Mutating a nanobody against a Eubacteriales phosphoesterase

The surface this nanobody covers on its target, a phosphoesterase from Eubacteriales, consists mostly of beta strands, with a little adjoining loop. It offers backbone groups for hydrogen bonding and a mix of aromatic, aliphatic and polar side chains. All structures and binding outcomes here come from computation, with nothing measured.

Target sequence: MIRALILSDIHGEENNLRWLLEEVWKQVGPIDAYICLGDGVRDFDRAEAFIRERDPHATMYAVRGNCDFTANHPDRLVIHLGGLKIYMTHGHIHRVKSGLDYLYGAARAEGVDIALYGHTHRANVEYTQPWMINPGAAQDDCCAMLEIENSKPHVKMISLGFK

Starting nanobody: AVQLQASGGGFVQPGGSLRLSCAASGFTPLIERMGWFRQAPGKEREFVSAIEVIVGNTYYADSVKGRFTISRDNSKNTVYLQMNSLRAEDTATYYCAAADALTPEYDEEEVYDYWGQGTQVTVSS

Predicted complex (target, then binder):
Amino acid sequence: MIRALILSDIHGEENNLRWLLEEVWKQVGPIDAYICLGDGVRDFDRAEAFIRERDPHATMYAVRGNCDFTANHPDRLVIHLGGLKIYMTHGHIHRVKSGLDYLYGAARAEGVDIALYGHTHRANVEYTQPWMINPGAAQDDCCAMLEIENSKPHVKMISLGFK
Amino acid sequence: AVQLQASGGGFVQPGGSLRLSCAASGFTPLIERMGWFRQAPGKEREFVSAIEVIVGNTYYADSVKGRFTISRDNSKNTVYLQMNSLRAEDTATYYCAAADALTPEYDEEEVYDYWGQGTQVTVSS
Repeated sequence: MIRALILSDIHGEENNLRWLLEEVWKQVGPIDAYICLGDGVRDFDRAEAFIRERDPHATMYAVRGNCDFTANHPDRLVIHLGGLKIYMTHGHIHRVKSGLDYLYGAARAEGVDIALYGHTHRANVEYTQPWMINPGAAQDDCCAMLEIENSKPHVKMISLGFK
Repeated sequence: AVQLQASGGGFVQPGGSLRLSCAASGFTPLIERMGWFRQAPGKEREFVSAIEVIVGNTYYADSVKGRFTISRDNSKNTVYLQMNSLRAEDTATYYCAAADALTPEYDEEEVYDYWGQGTQVTVSS
């Protein structure tokens, strides 16, 4: 089993990010990858030591969003987890607030199995080809867990409500 | 452990309506999808409807589209099946089910981890 935690749109809420991580850790075993989809990559990077106390061998992946003005992270990334090819973007470069057509086009061109996006602050799962997953906004206590077993993905959407 | 309690079944004439409820208790934050299956005497259990309790996506068997509506309450711990324009072939025991993960196989029994005892729906003149 490969387990990846997907976060987006932290928007400077470092204390909230710490709380969200602690609540997720109560529910699951070891997490192999931590993924940040932008608008808070600085907060995500600053959480690395805290994350490594719990999951010392986890891989951290991040892309920048439209609000990450000083970040050097890429605007997009293709990663491999559990035998699946995964496209990461914040989604602003694909205008995801106006629909998913541009994101579909970019993700299909990369030949990915799953596309991850943020920006809209709305959790979403679509089982198209590729799958489309938005974890919602971490500032709103939303994230997603992608679990891969025998090259088969499944998703757990997490919404912990207002603190 | 998650427990599911289905209710709202009964006797109804063809063309009538019933509303089923499925209340979840126990460790309900694990629930990602809730659904309804039904089994008529002598038949295999079949998919009726499902809802993704966080994102709100809904799914229906072709035989019930346009007549049945699945919905959830604000807490996501209870789902409802509004059954309109009932037919004799809708007569069955209706089972509530829940899954702790999302996959495309929303209509397959094996992806549902928790099952209720069922509630009887009888449509006859």

Residues are numbered sequentially along each chain, without an antibody numbering scheme. In the starting binder, E32 of CDR1 lies against target K156 and M157, while binder R33 and E52 hydrogen bond to target Y127. In CDR2, I54 and V55 meet target M157, and binder N57 reaches the backbone of target V125. CDR3 residues A101 to P104 cover target H154, V155, K156, Y127 and W131.

Each candidate mutates the incumbent, meaning the best binder so far, and is compared with it.

1. Problem: What happens when Y59->T in CDR2 is paired with L102->V in CDR3? Solution: Predicted affinity falls sharply, and the starting design remains the incumbent. Binder Y59 only grazes target Y127, whereas binder L102 rests against target V155 and shares a backbone hydrogen bond with it. The candidate has no reliable bound arrangement, so its contacts are unknown, and neither mutation can be blamed alone.

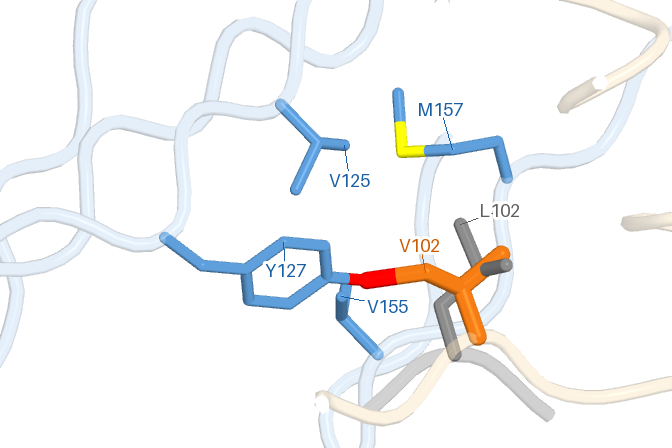
L102->V is shown near target V125, Y127, V155 and M157, with the old side chain gray, the new one orange and target residues blue. The close-ups each come from a single predicted structure, whose polar contacts are dashed; the text follows the consensus of the predictions, so the two can differ.

2. Problem: How does E32->Q in CDR1 fare? Solution: Predicted affinity rises, making this candidate the incumbent. Like the glutamate, Q32 lies against target K156 and M157 and hydrogen bonds to the M157 backbone. The unchanged contacts do not explain the gain, though a neutral amide may be easier to bury than a charge, and it can donate hydrogen bonds as well as accept them.

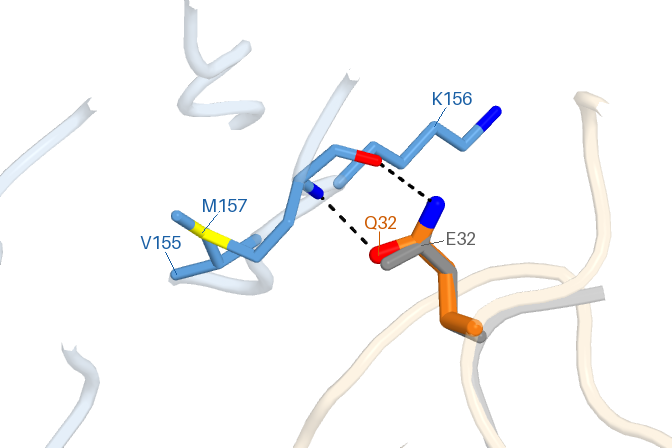
E32->Q is shown beside target V155, K156 and M157.

3. Problem: What do Q32->A in CDR1 and V55->I in CDR2 do together? Solution: They bring a steep fall in predicted affinity, and neither is kept. Alanine lacks the amide that binder Q32 offers target M157, while isoleucine adds bulk where binder V55 meets target A123, N124 and M157. Either could matter, but the candidate cannot be placed on the target with any certainty.

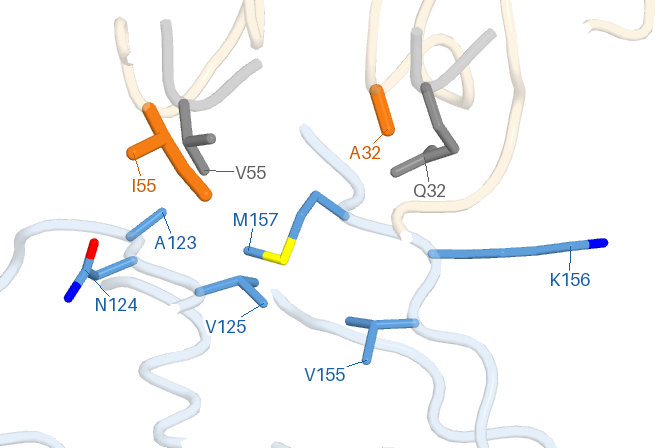
Q32->A and V55->I appear with target A123, N124, K156 and M157.

4. Problem: What follows from shortening a CDR2 acid with E52->D? Solution: Predicted affinity falls, so E52 stays. Glutamate hydrogen bonds to target Y127, but aspartate makes no lasting contact with the target. Binder R33 also loses its bond to that tyrosine, and binder A101 loses touch with target K156. Since the charge is the same, reach is the likely issue.

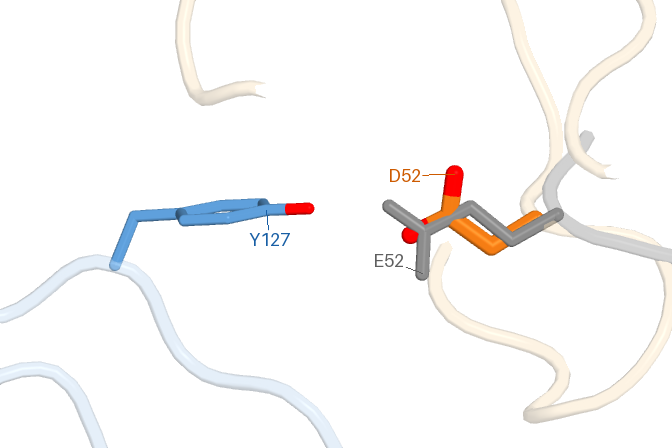
E52->D is drawn next to target Y127.

5. Problem: How does the interface respond to A101->L in CDR3? Solution: There is a fall in predicted affinity, and the incumbent stands. Leucine touches target H154 and K156, as alanine does, but binder E52 loses its hydrogen bond to target Y127. The larger side chain gains no new partner and may nudge the binder enough to disturb another loop.

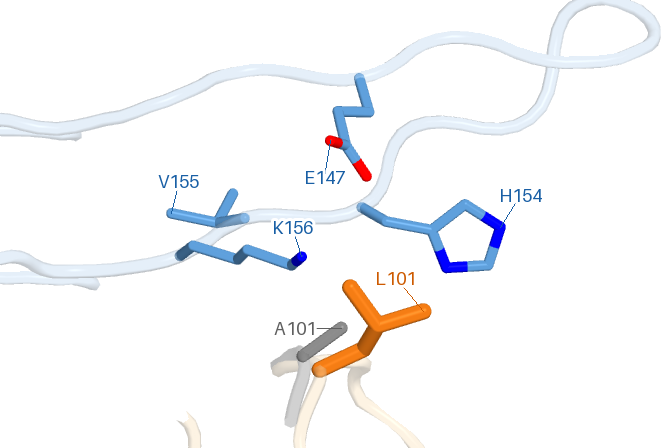
A101->L is shown among target E147, H154, V155 and K156.

6. Problem: What is the effect of V55->Q in CDR2? Solution: Predicted affinity falls a long way, and valine is retained. V55 nestles against target A123, N124 and M157, whereas the glutamine candidate finds no dependable binding position. A compact hydrophobic group plausibly suits the alanine and methionine of this patch better than a longer, polar one.

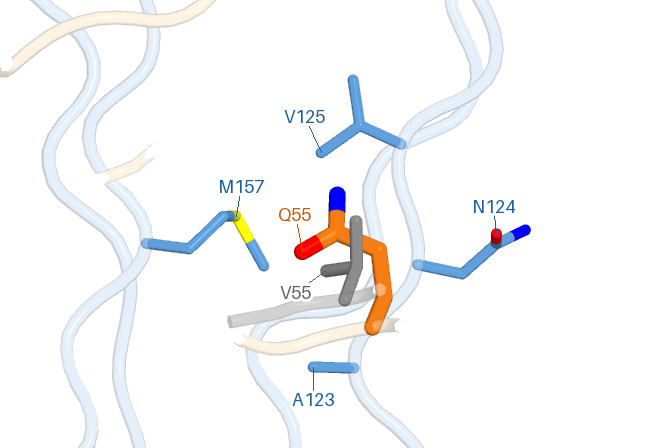
V55->Q appears beside target A123, N124, V125 and M157.

7. Problem: What does P104->D in CDR3 change? Solution: Predicted affinity rises, and D104 joins Q32 in the incumbent. Aspartate lies against target Y127 and W131, as proline does. Elsewhere, binder E52 now presses against target Y127 in addition to hydrogen bonding with it. Removing the proline ring may let the loop settle differently around the tyrosine, although that is only an inference.

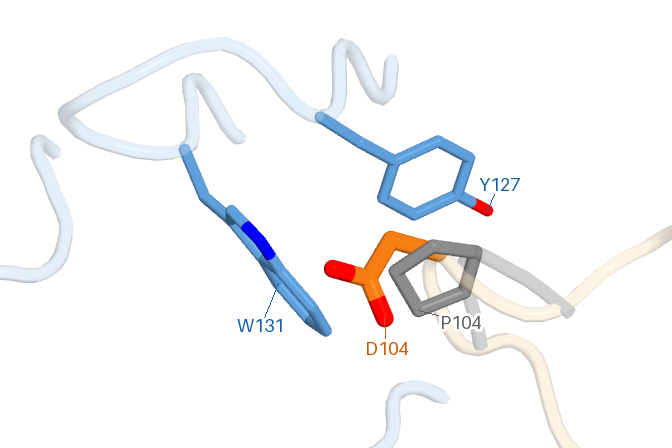
P104->D is shown with target Y127 and W131.

8. Problem: What comes of placing an aromatic ring in CDR2 with N57->Y? Solution: The result is a large fall in predicted affinity, so N57 stays. Asparagine hydrogen bonds to the backbone of target V125, while tyrosine bonds to target N124 instead. Binder E52 loses its close fit against target Y127, and binder V55 loses target M157. The ring may be too large to leave its neighbors properly seated.

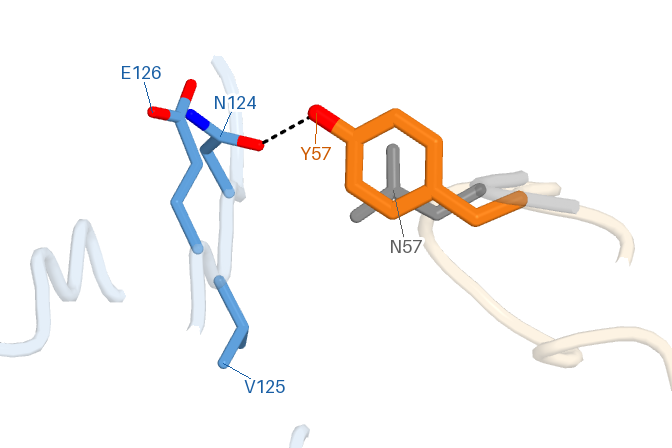
N57->Y is drawn alongside target N124, V125 and E126.

9. Problem: How do Y59->F in CDR2 and D100->T in CDR3 fare as a pair? Solution: Predicted affinity rises, and both pass into the new incumbent. By this stage binder Y59 rests against target Y127, and phenylalanine keeps that contact without the hydroxyl. Binder T100, like the aspartate, only brushes target K156. These contacts do not reveal the source of the gain, and neither mutation can take the credit alone.

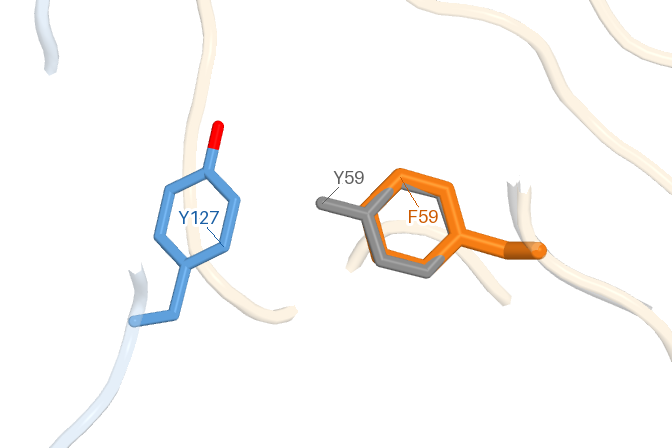
Y59->F is shown next to target Y127.

10. Problem: What does N57->W do in CDR2? Solution: Predicted affinity falls steeply, leaving the incumbent in place. Tryptophan keeps the hydrogen bond to the backbone of target V125 and also bonds to target N124, so the contacts alone do not account for the loss. Taken with the tyrosine result, it suggests that bulk is costly here even when hydrogen bonding survives.

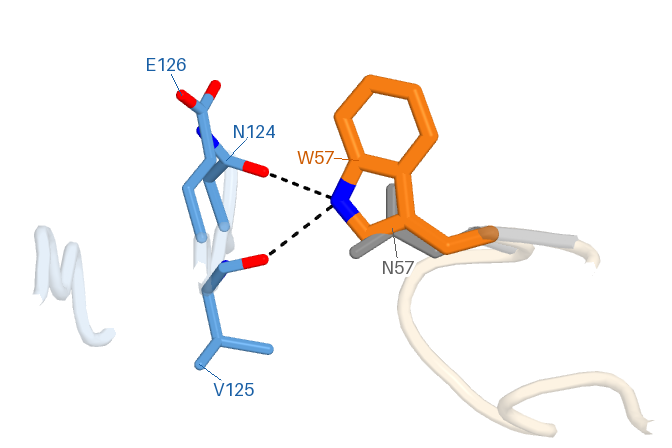
N57->W appears with target N124, V125 and E126.

11. Problem: Where does T103->M in CDR3 lead? Solution: It leads to a fall in predicted affinity, and threonine is kept. Both side chains sit against target H154, leaving no obvious explanation in the contacts. The short, branched threonine may support the loop's shape better than a flexible methionine.

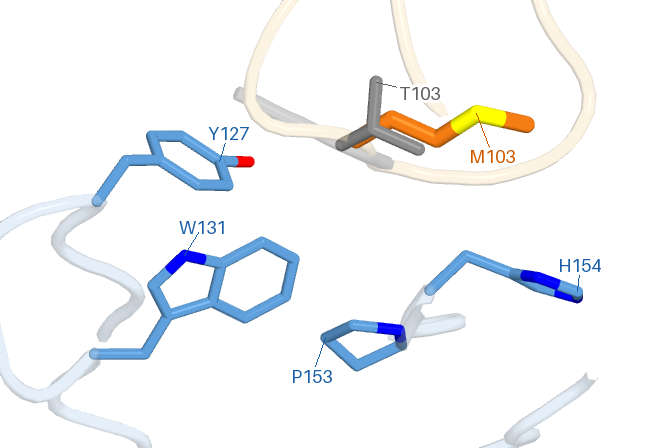
T103->M is shown among target Y127, W131, P153 and H154.

12. Problem: What happens with Q32->M in CDR1? Solution: Predicted affinity falls heavily, and Q32 remains. Glutamine contacts target K156 and M157, while the methionine candidate yields no trustworthy complex. Methionine is similar in length but is a poor hydrogen bond partner. Because both glutamate and glutamine bond to the target M157 backbone, a polar tip seems important.

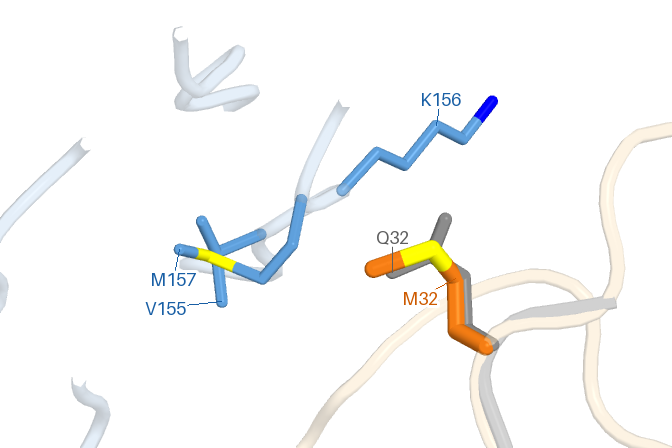
Q32->M is laid onto the earlier design's pose, near target V155, K156 and M157.

13. Problem: How does R33->Y in CDR1 compare with the incumbent? Solution: Its predicted affinity falls far below, and the mutation is dropped. Arginine hydrogen bonds to target Y127, but with tyrosine the binder's placement becomes uncertain. A rigid, neutral ring probably cannot reproduce the flexible reach or the charge of arginine.

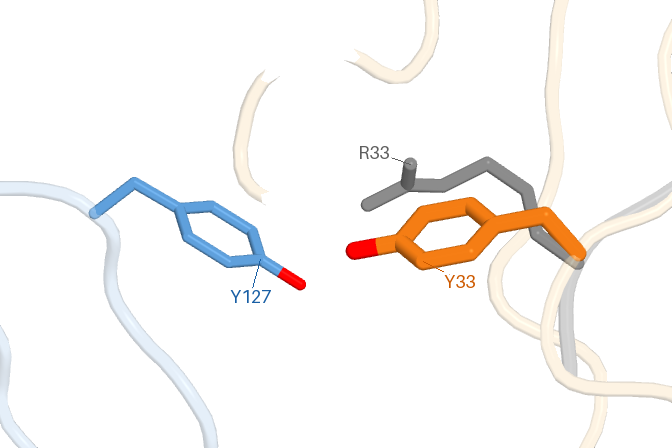
R33->Y is overlaid on the earlier design's pose, beside target Y127.

14. Problem: What results from P29->Y in CDR1? Solution: A sharp fall in predicted affinity follows, so proline stays. Binder P29 has no persistent contact with the target, yet the candidate lacks a convincing bound position. No lost contact at this residue explains that. Proline may shape the loop that presents binder Q32 and R33, or tyrosine may simply get in the way.

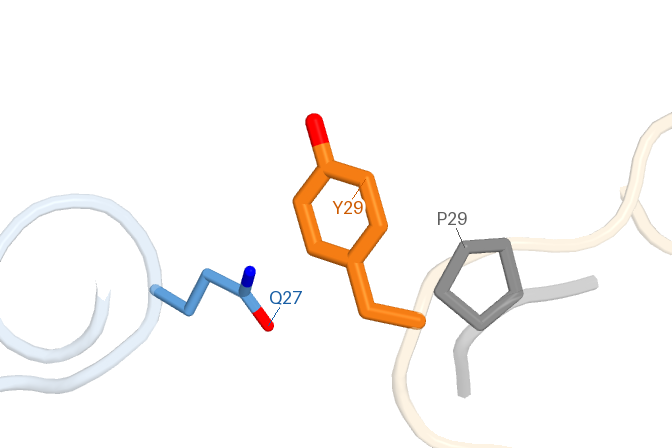
P29->Y is placed on the earlier design's pose, with target Q27 drawn.

15. Problem: What do L102->F and D104->E do together in CDR3? Solution: Predicted affinity falls greatly, and the incumbent holds. Binder L102 pairs backbone to backbone with target V155 and leans against it, while binder D104 meets target Y127 and W131. Both replacements are larger and might crowd these sites, but no reliable complex emerges, and their effects cannot be separated.

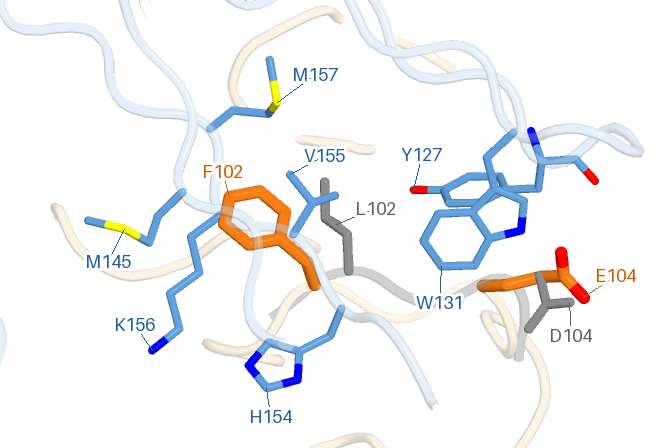
L102->F and D104->E are laid onto the earlier design's pose, with target residues including Y127, W131, V155 and M157.

The best design overall is candidate 9, carrying E32->Q, Y59->F, D100->T and P104->D. Its predicted affinity is far above that of the starting nanobody, and its interface is modelled with confidence.

Final nanobody: AVQLQASGGGFVQPGGSLRLSCAASGFTPLIQRMGWFRQAPGKEREFVSAIEVIVGNTFYADSVKGRFTISRDNSKNTVYLQMNSLRAEDTATYYCAAATALTDEYDEEEVYDYWGQGTQVTVSS

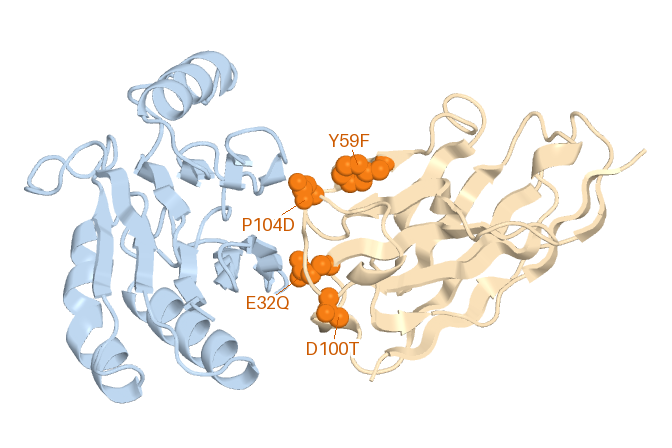
The whole final complex is shown with the target pale blue, the binder pale orange and the side chains that differ from the start as orange spheres.

For this target, the predictions favor a binder that hydrogen bonds to the backbone of its strands: binder Q32 to target M157, binder N57 to target V125, and the main chain of binder L102 to target V155. Around target Y127, they favor the long polar side chains of binder R33 and E52, accompanied by the ring of F59 and by D104, which also meets target W131. Binder I54 and V55 give target M157 hydrophobic cover, although I54 is never varied. Beside target H154, small residues are preferred at binder positions 101 and 103.

On the binder, the predictions argue against large aromatics at 57, tyrosine at 29 or 33, methionine at 32, glutamine at 55 and a shortened acid at 52. They favor side chains long enough to reach their partners without adding further bulk.